The target is a phage tail collar domain from Azospirillaceae.

Target sequence: MSDSFIGETRYIAGTVIPEGWLKCDGAILPVKKYEALFMVIGWKYGGTPGSGENTTFALPNLMQTPEARSGMTPIIAYRGMFPQQR

The binder is an antibody Fv with the starting sequence: VH: EVQLVESGPALVKPTQTLTLTCSFSGFSLSTDLEAVSWIRQPPGKALEWLALILYYEGQDYITYSSSLKTRLTISKDTSKSQVVLTMTNMDPVDTATYYCARMRFLLGDGITYIDLWGRGTLVTVSS VL: QPVLTQPPSASGTPGQRVTISCSGSSSNFRFYSISWYQQVPGTAPKLLIYGNNKRPSGVPDRFSGSKSATSASLAISGLQSEDEADYYCAAGNPNVFLGTVFGGGTKLTVL

The predicted pose of the binder on its target:
């Protein structure tokens, strides 16, 4: 976890979400609270478009993947290093 | 008060590497969401965005135009208040006016724009 | 990669209202933050409109912007001879990682 990239996704076998990660359940998040994650994923998975009002974005929903249905927990990092464009 | 000024060679030969410097004042690129972009404009043609460098929480966020990313490198030297762009393997089609510009990000409102442009510097690529 | 389409030219006479359109090729156009830039020939671009419809300090209120799910518009009312310029729309990328996209530009002629 200490070497994570913002926006990195993983599956973990446990149910306790590590600090700096969120469950990939499609939750709608306020941009003001998760600015770094928003810079990486934007509105790729949905949310409320901006026009000078408070805006939101969505996490990916990975709860219906084979891994998640087998009992693993999909998570996404909202803290860490920015991924570098190659 | 806030200014950006481009500098670099006016003439470059094909295959050479172009190095452009953006000297800025009135901001530091060390406060969250401060950012500089490079944009170019071939004579008589449209604006084309090239690259961005943005500061956030002790890190730089860097992104490039997808069509040019293999030729571009952007960096900053905050002690000199400069952003540097390099572009490899120059070709006559790369003849353009090159601008540096300050980007603004109002992320909580979902707004992104350029609030200030440099004057531009013409780079001609010719043998 | 979204493409922003503008008419290549527009014209009007002094005092008239002119609109310049900007439409996106991507189904995600509704998420873009649209800005508009004026470029007088031989000069650098200048910001006219940001956040779809907001004017920065110093831009006259005869310039206005609007946006729908499929297009954006710049309107210039009370057209003046100094409004003769090139006008570019630009989109704030829904994923900041991908940067900024410019329209092809519209040359406005004041007859």
């Amino acid at each position: 976890m200490s070497d994570s990239f913002i926006g990195e996704t993983r599956y973990i076998a446990g149910t306790v979400i590590p600090e700096g990660w969120l469950k990939c359940d499609g939750a709608i998040l306020p941009v003001k609270k998760y600015e770094a994650l928003f810079m990486v994923i934007g509105w790729k998975y949905g949310g409320t478009p901006g026009s000078g009002e408070n805006t939101t974005f969505a996490l990916p929903n990975l709860m219906q993947t084979p891994e998640a249905r087998s009992g693993m927990t999909p998570i996404i990092a909202y803290r860490g290093m920015f991924p570098q464009q190659r | 008060e806030v200014q950006l000024v481009e500098s670099g060679p006016a003439l470059v030969k094909p295959t050479q590497t172009l190095t452009l410097t953006c000297s800025f004042s009135g901001f530091s690129l060390s406060t969250d969401l401060e950012a500089v972009s490079w944009i170019r404009q071939p004579p008589g043609k449209a604006l084309e965005w090239l690259a961005l460098i943005l500061y956030y929480e002790g890190q730089d966020y860097i992104t490039y135009s997808s069509s040019l990313k293999t030729r571009l490198t952007i960096s900053k030297d905050t002690s000199k208040s400069q952003v540097v762009l390099t572009m490899t393997n120059m070709d006559p089609v790369d003849t353009a006016t090159y601008y540096c510009a300050r980007m603004r990000f109002l992320l909580g409102d979902g707004i992104t724009y350029i609030d200030l442009w440099g004057r531009g510097t013409l780079v001609t690529v010719s043998s | 990669q979204p493409v922003l389409t503008q008419p290549p030219s527009a014209s009007g006479t002094p005092g008239q209202r002119v609109t310049i359109s900007c439409s996106g090729s991507s189904s995600n156009f509704r998420f873009y933050s649209i800005s508009w830039y004026q470029q007088v020939p031989g000069t650098a671009p200048k910001l006219l409109i940001y956040g779809n419809n907001k004017r920065p300090s110093g831009v006259p209120d005869r310039f206005s912007g609007s946006k729908s799910a499929t297009s954006a518009s710049l309107a210039i009312s009370g057209l003046q001879s100094e409004d003769e310029a090139d006008y570019y729309c630009a989109a704030g990328n829904p994923n900041v990682f991908l940067g900024t996209v410019f329209g092809g530009g519209t040359k406005l002629t004041v007859l």

The site spans a helical stretch around Glu35, Phe38 and Met39, loops bearing Trp43 and Pro49, and a tail containing Phe82. Binder residues are marked VH or VL and numbered sequentially along each chain; unmarked residues belong to the target. All structures and binding effects here come from computation, not experiment. Each round is compared with the parent, the best design so far.

## Round 1: VH 33 and both CDR3 loops

Would the binder bind better or worse after VH Leu33Arg, VH Asp109Glu, VL Val96Ile and VL Phe97Leu? Worse, the prediction says. VH Arg33 trades packing on Met39 for a salt bridge with Glu35, and VL Ile96 gains a backbone hydrogen bond with Met39. VL Leu97 loses the packing on Gln85, while VH Glu109 remains peripheral. The new polar bonds may not repay the lost packing.

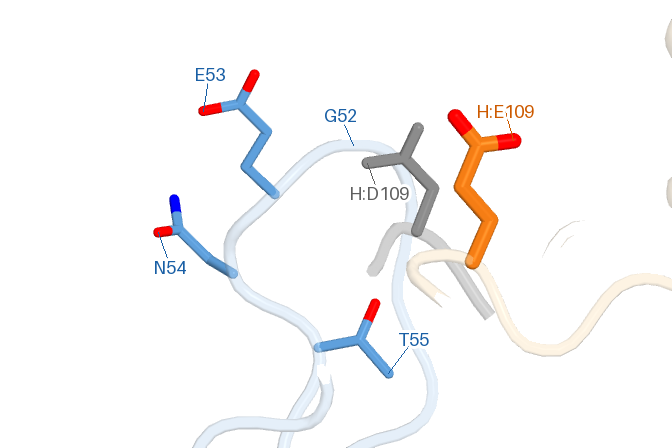
VH Asp109Glu beside Gly52, Glu53 and Thr55, with the old side chain gray, the new one orange and target residues blue. In every panel, a dashed line is a polar contact in that particular model; some don't hold up in repeat predictions, and the text doesn't count them.

## Round 2: VH 107

What verdict describes the predicted binding consequence of VH Leu107Ser? Decline. Leucine lies against Glu35, Phe38 and Met39. Serine offers only a hydrogen bond to Glu35, and VH Tyr56 also loses its packing on Met39. Covering this largely nonpolar patch seems worth more than one polar bond.

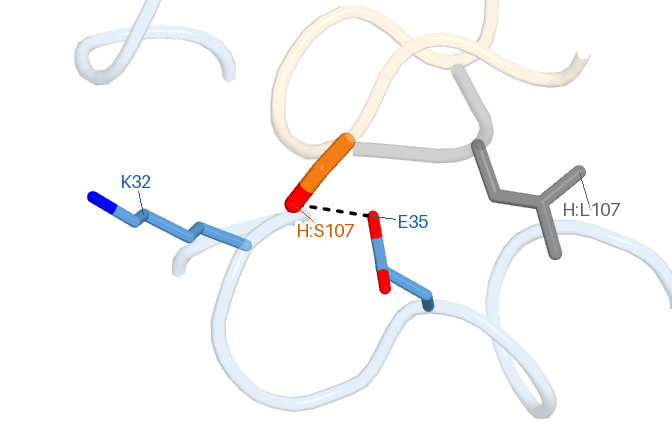
VH Leu107Ser near Lys32 and Glu35, with the old binder laid onto the new pose.

## Round 3: The three VH loops

If a variant with VH Leu33Thr, Tyr56Phe, Gln59Glu and Asp109Ser were built, would it beat the parent at binding? Probably not; it is predicted to fall far short. VH Phe56 keeps its packing but lacks the hydroxyl that bonded to Glu35. VH Glu59 loses the hold on Gly80, Met81 and Phe82, plausibly because a carboxylate cannot donate hydrogen bonds to backbone carbonyls. VH Thr33 no longer reaches Met39, and VH Ser109 adds only packing on Ser51. No single loss can be blamed.

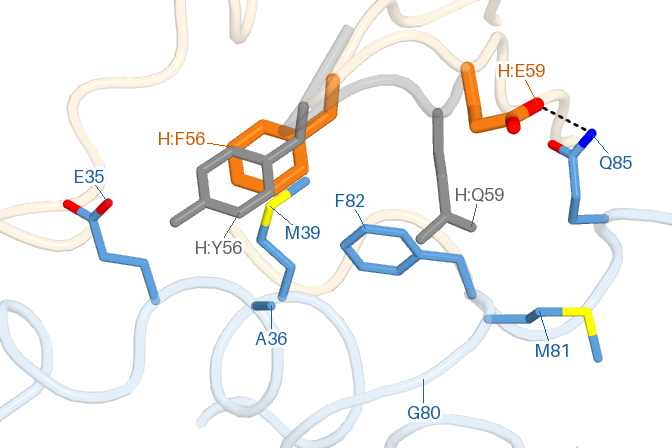
VH Tyr56Phe and Gln59Glu with Glu35, Met39, Gly80 and Phe82.

## Round 4: VL 31

Does VL Phe31Leu retain less affinity than the parent? Yes, far less in the prediction. Phenylalanine rests on Trp43 and Pro49, both good partners for a flat aromatic ring. With leucine the complex cannot be placed reliably, so the missing ring is a plausible but unconfirmed cause.

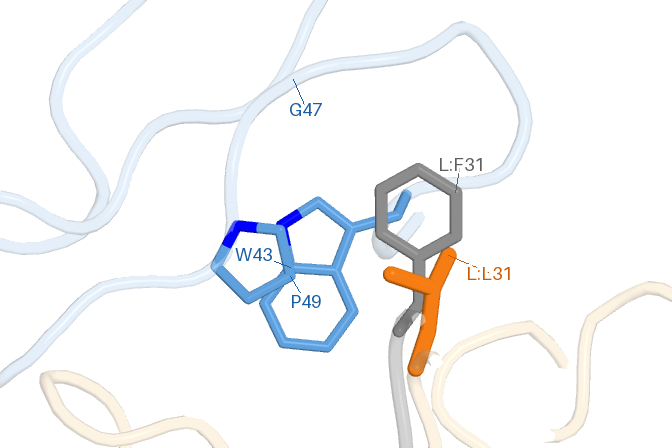
VL Phe31Leu beside Trp43, Gly47 and Pro49.

## Round 5: VH 110

Does VH Gly110Tyr improve binding? No, it is expected to make binding much worse. Glycine only grazes Trp43 and Thr55, and the variant yields no dependable binding geometry. Tyrosine may be too bulky here, or the loop may need glycine's flexibility.

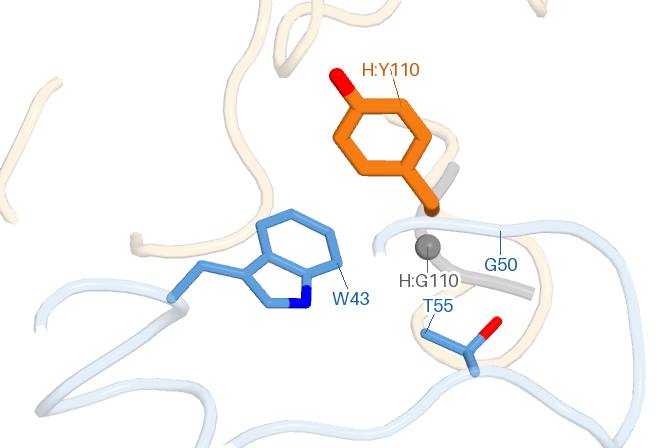
VH Gly110Tyr near Trp43, Gly50 and Thr55.

## Round 6: VH 109 and two VL loops

Which binds more strongly, the parent or a variant with VH Asp109Gln and VL Phe31Tyr, Pro94Ser and Asn95Trp? The parent, as modelled. VL Trp95 packs on Gly42 and Trp43 but gives up asparagine's hydrogen bond to the Val40 backbone, and VL Ser94 contacts Phe38 instead of Trp43. VL Tyr31 keeps the old ring contacts, while VH Gln109 stays marginal. The lost bond could matter, though it is not tested alone.

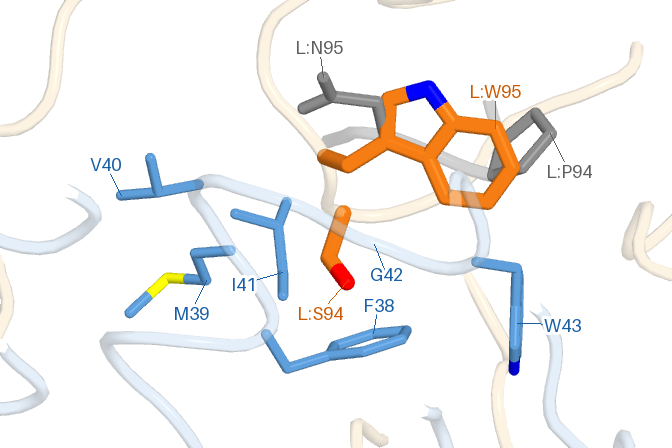
VL Asn95Trp and Pro94Ser with Phe38, Val40, Gly42 and Trp43.

## Round 7: VH 108

Would binding be better or worse after VH Gly108Leu? Better, by prediction. Where glycine hardly meets the target, leucine packs on Val31, Lys32 and Gly52, and its backbone hydrogen-bonds to Gly52 and Thr55. It appears to fill unused space, with valine and lysine's hydrocarbon stem as nonpolar partners. This variant becomes the parent.

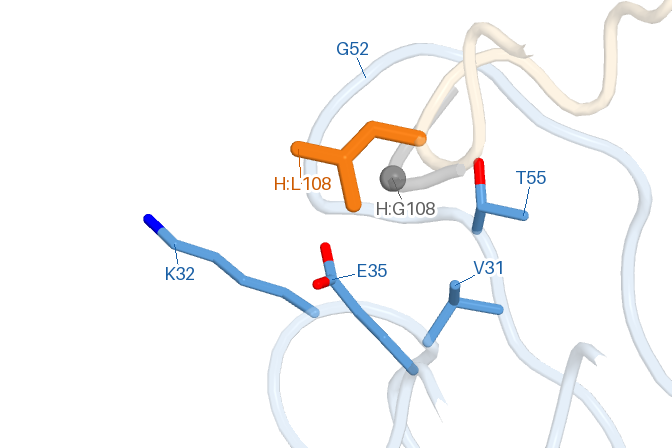
VH Gly108Leu with Val31, Lys32, Gly52 and Thr55.

## Round 8: VH 61

What is VH Tyr61Ile predicted to mean for binding? Improvement. Tyrosine touches Val40 and Phe82, whereas isoleucine keeps only Phe82. However, VL Val96 now packs on Met39 and VL Phe97 on Val40, suggesting that the smaller side chain lets the neighbouring VL loop settle closer. The change is carried forward.

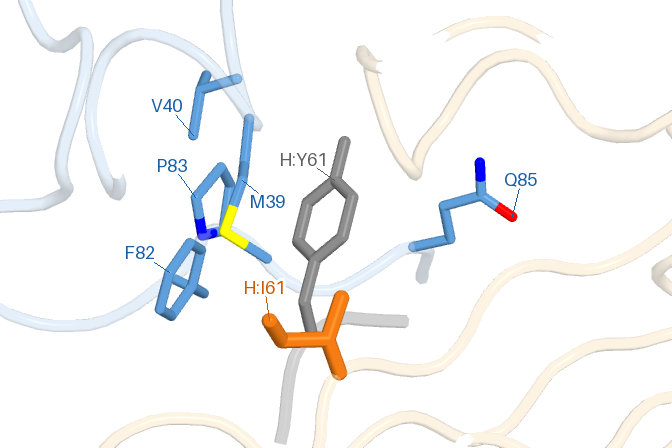
VH Tyr61Ile with Met39, Val40 and Phe82.

## Round 9: VH 107

Would VH Leu107Gly, if built, outbind the parent? Probably not; predicted binding is far weaker. Leucine's packing on Glu35 and Met39 gives way to faint contact with the helix. As with serine, the likely cost is a nonpolar surface left uncovered, and glycine may also loosen the loop.

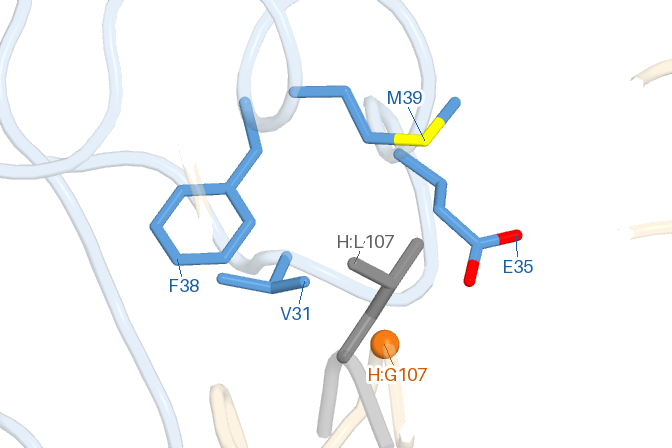
VH Leu107Gly facing Glu35, Phe38 and Met39.

## Round 10: VL 31

Does VL Phe31Tyr, made alone, retain less affinity than the parent? Yes, its computed affinity is much lower. Tyrosine keeps Trp43 and adds Pro49, but the cost appears elsewhere: VL Pro94 leaves Phe38, and VL Asn95 and VL Val96 lose their hydrogen bonds to the Val40 and Met39 backbone. In this parent, accommodating the hydroxyl may shift VL away from the helix.

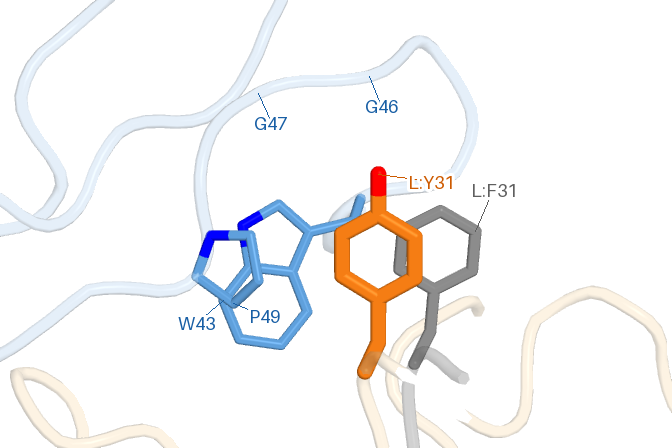
VL Phe31Tyr beside Trp43, Gly47 and Pro49.

## Round 11: VL 94

Does VL Pro94Leu improve binding? No, it is predicted to be roughly neutral. Both residues pack on Phe38 and Trp43, so either nonpolar side chain seems adequate against these rings. The parent keeps proline.

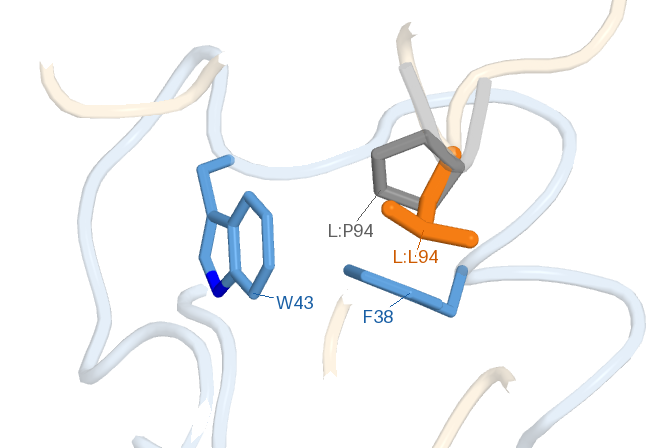
VL Pro94Leu with Phe38 and Trp43.

## Round 12: VH 108

How does VH Leu108Gly rank against the parent? The parent is expected to bind more strongly. Glycine keeps the backbone bond to Thr55 but loses the bond to Gly52 and the packing on Val31, Lys32 and Gly52. New contacts from VH Ile62 to Gln84 and VH Leu107 to Phe38 apparently do not compensate, which supports the reading of round 7.

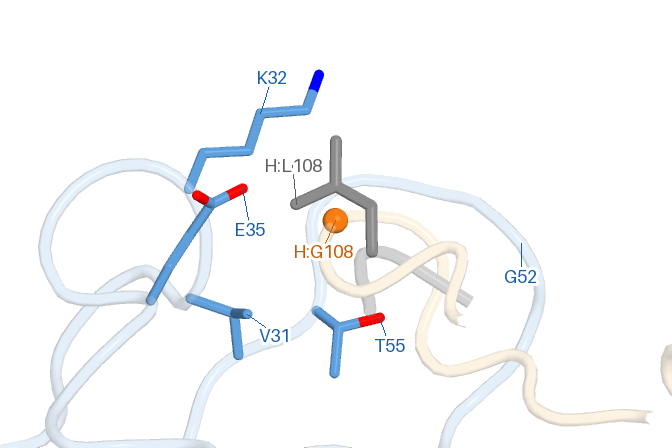
VH Leu108Gly with Val31, Lys32, Gly52 and Thr55.

## Round 13: Three VH positions and VL 31

Would binding be better or worse after VH Leu33Tyr, Tyr56Gln and Leu107Pro with VL Phe31Tyr? Much worse, according to the model. VH Gln56 keeps only Phe82, losing Glu35, Ala36 and Met39, while VH Pro107 exchanges Glu35 and Met39 for Phe38. VH Tyr33 adds a hydrogen bond to Glu35, and VL Tyr31 adds one to the Gly47 backbone. Thinner coverage of the helix may outweigh these gains, though VL Phe31Tyr also fares badly alone in this parent.

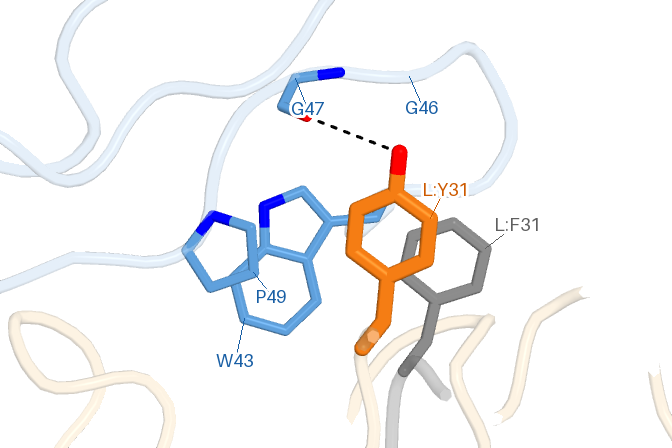
VL Phe31Tyr with Trp43, Gly46, Gly47 and Pro49.

## Round 14: VL 97

Which word sums up the predicted binding effect of VL Phe97Ala? Decline. Phenylalanine spans Val40, Pro83 and Gln85, but alanine reaches only Val40. Contacts shift elsewhere too: VH Ile61 gains Met39, for example, while VH Tyr56 loses Ala36. A large ring seems useful for bridging the helix and the tail.

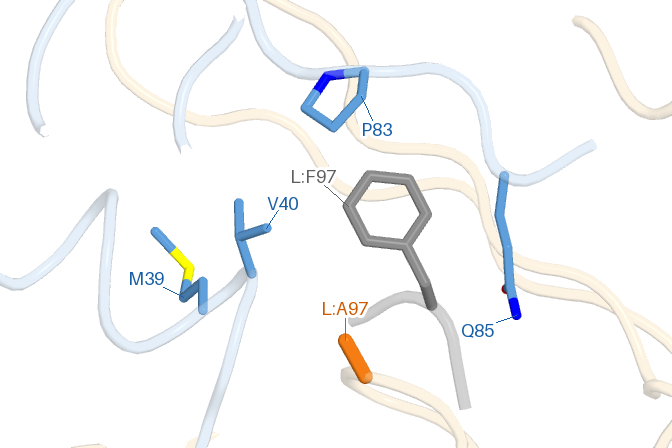
VL Phe97Ala with Val40, Pro83 and Gln85.

## Round 15: CDR-H3 and CDR-L1

Would a variant built with VH Asp109Gly, VH Thr112Val, VL Asn28Asp and VL Phe31Tyr beat the parent at binding? Most likely yes, on the prediction. VH Gly109 replaces aspartate's bond to the Gly52 backbone with a backbone bond to Thr55, while VH Leu108 loses both its hydrogen bonds. VL Tyr31 adds Pro49, and neither VH Val112 nor VL Asp28 touches the target consistently.

The contacts do not readily explain the gain. Since VL Phe31Tyr alone is strongly unfavorable, its effect seems to depend on the accompanying changes. All four pass into the new parent.

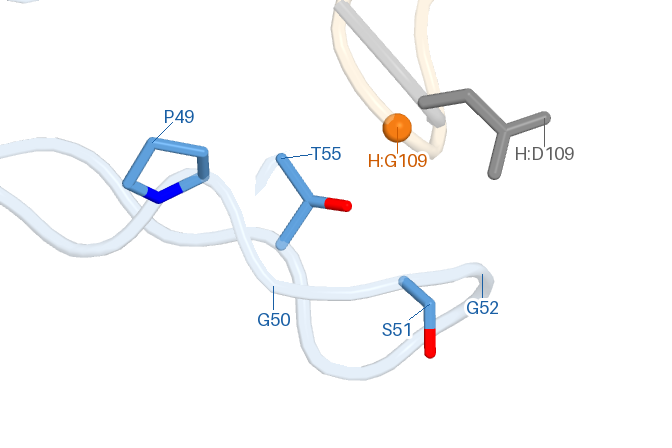
VH Asp109Gly beside Gly50, Ser51, Gly52 and Thr55.

## Round 16: VH 61, 108, 109 and VL 31

Does a variant with VH Ile61Tyr, Leu108Gly and Gly109Asp plus VL Tyr31Phe retain less affinity than the parent? Yes, it is computed to retain less. VH Gly108 and VH Asp109 hydrogen-bond to Gly52, but leucine's packing on Val31 and Lys32 disappears. VH Tyr61 adds Met39 while VH Tyr56 loses Phe82, and VL Phe31 keeps the same partners as tyrosine. The decline fits the earlier single changes at VH 61 and VH 108.

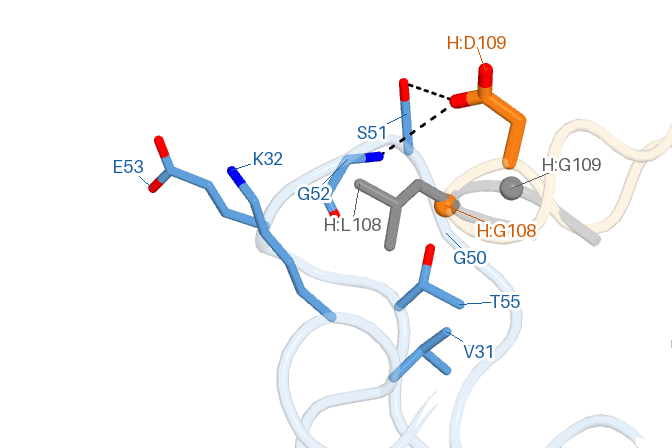
VH Leu108Gly and Gly109Asp with Val31, Lys32, Gly52 and Thr55.

## Round 17: CDR-H2 and both CDR3 loops

Do VH Tyr56Gln, Asp60Phe and Leu107His with VL Pro94Gly improve binding? No, they are predicted to weaken it greatly. VH Gln56 loses Glu35 and Ala36, and VH Gln59 loses its bond to Gly80. VH His107 hydrogen-bonds to Glu35 but leaves Phe38, while VL Gly94 only brushes Phe38 and Trp43. VH Phe60 preserves the backbone bond to Gln84. Exposing Phe38 from both sides is one possible cause among several.

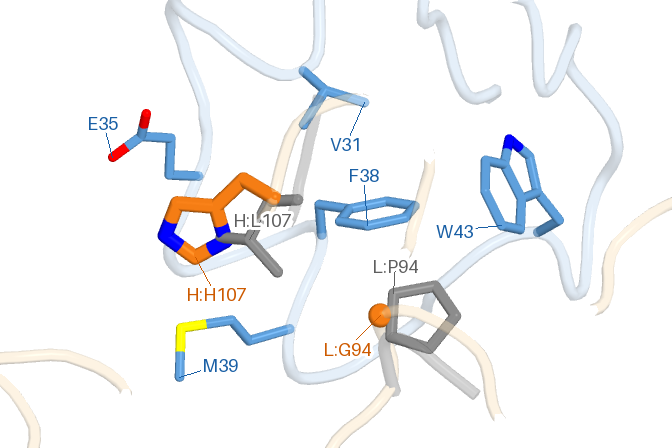
VH Leu107His and VL Pro94Gly with Glu35, Phe38, Met39 and Trp43.

## The resulting design and its target

The best design is that of round 15, carrying VH Tyr61Ile, Gly108Leu, Asp109Gly and Thr112Val with VL Asn28Asp and Phe31Tyr. It is predicted to bind far better than the starting design, with a confidently modelled interface.

Final sequence: VH: EVQLVESGPALVKPTQTLTLTCSFSGFSLSTDLEAVSWIRQPPGKALEWLALILYYEGQDIITYSSSLKTRLTISKDTSKSQVVLTMTNMDPVDTATYYCARMRFLLLGGIVYIDLWGRGTLVTVSS VL: QPVLTQPPSASGTPGQRVTISCSGSSSDFRYYSISWYQQVPGTAPKLLIYGNNKRPSGVPDRFSGSKSATSASLAISGLQSEDEADYYCAAGNPNVFLGTVFGGGTKLTVL

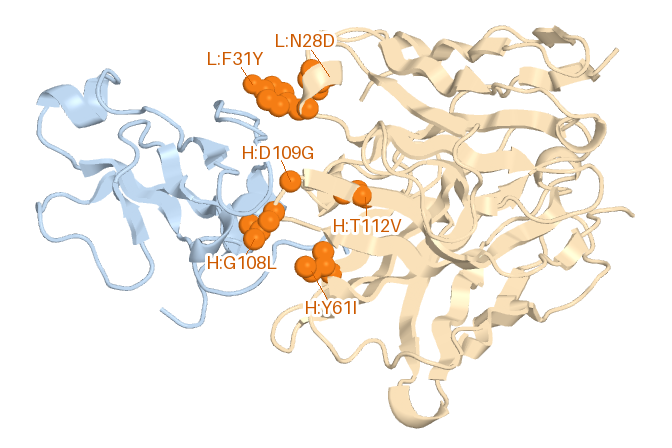
The whole final complex, with the target pale blue, the binder pale orange and side chains that differ from the start as orange spheres.

The predictions favor nonpolar coverage of the target's helix: leucine at VH 107 against Glu35, Phe38 and Met39, and leucine at VH 108 against Val31 and Lys32. Toward the tail, they prefer isoleucine to tyrosine at VH 61 and a large ring at VL 97. Near Trp43, proline or leucine serves at VL 94, and VL 31 appears to need an aromatic ring, with tyrosine favored only alongside the other round 15 changes.

VH Leu33 covers Met39, while VH Tyr56, VH Gln59 and VL Asn95 supply hydrogen bonds to Glu35, the Gly80 and Phe82 backbone, and the Val40 backbone, respectively. All four look worth keeping, although they are only replaced in combinations. The predictions argue against bulk at VH 110, against shrinking VH 107, VH 108 or VL 97, and against trading nonpolar packing for a new polar bond to Glu35.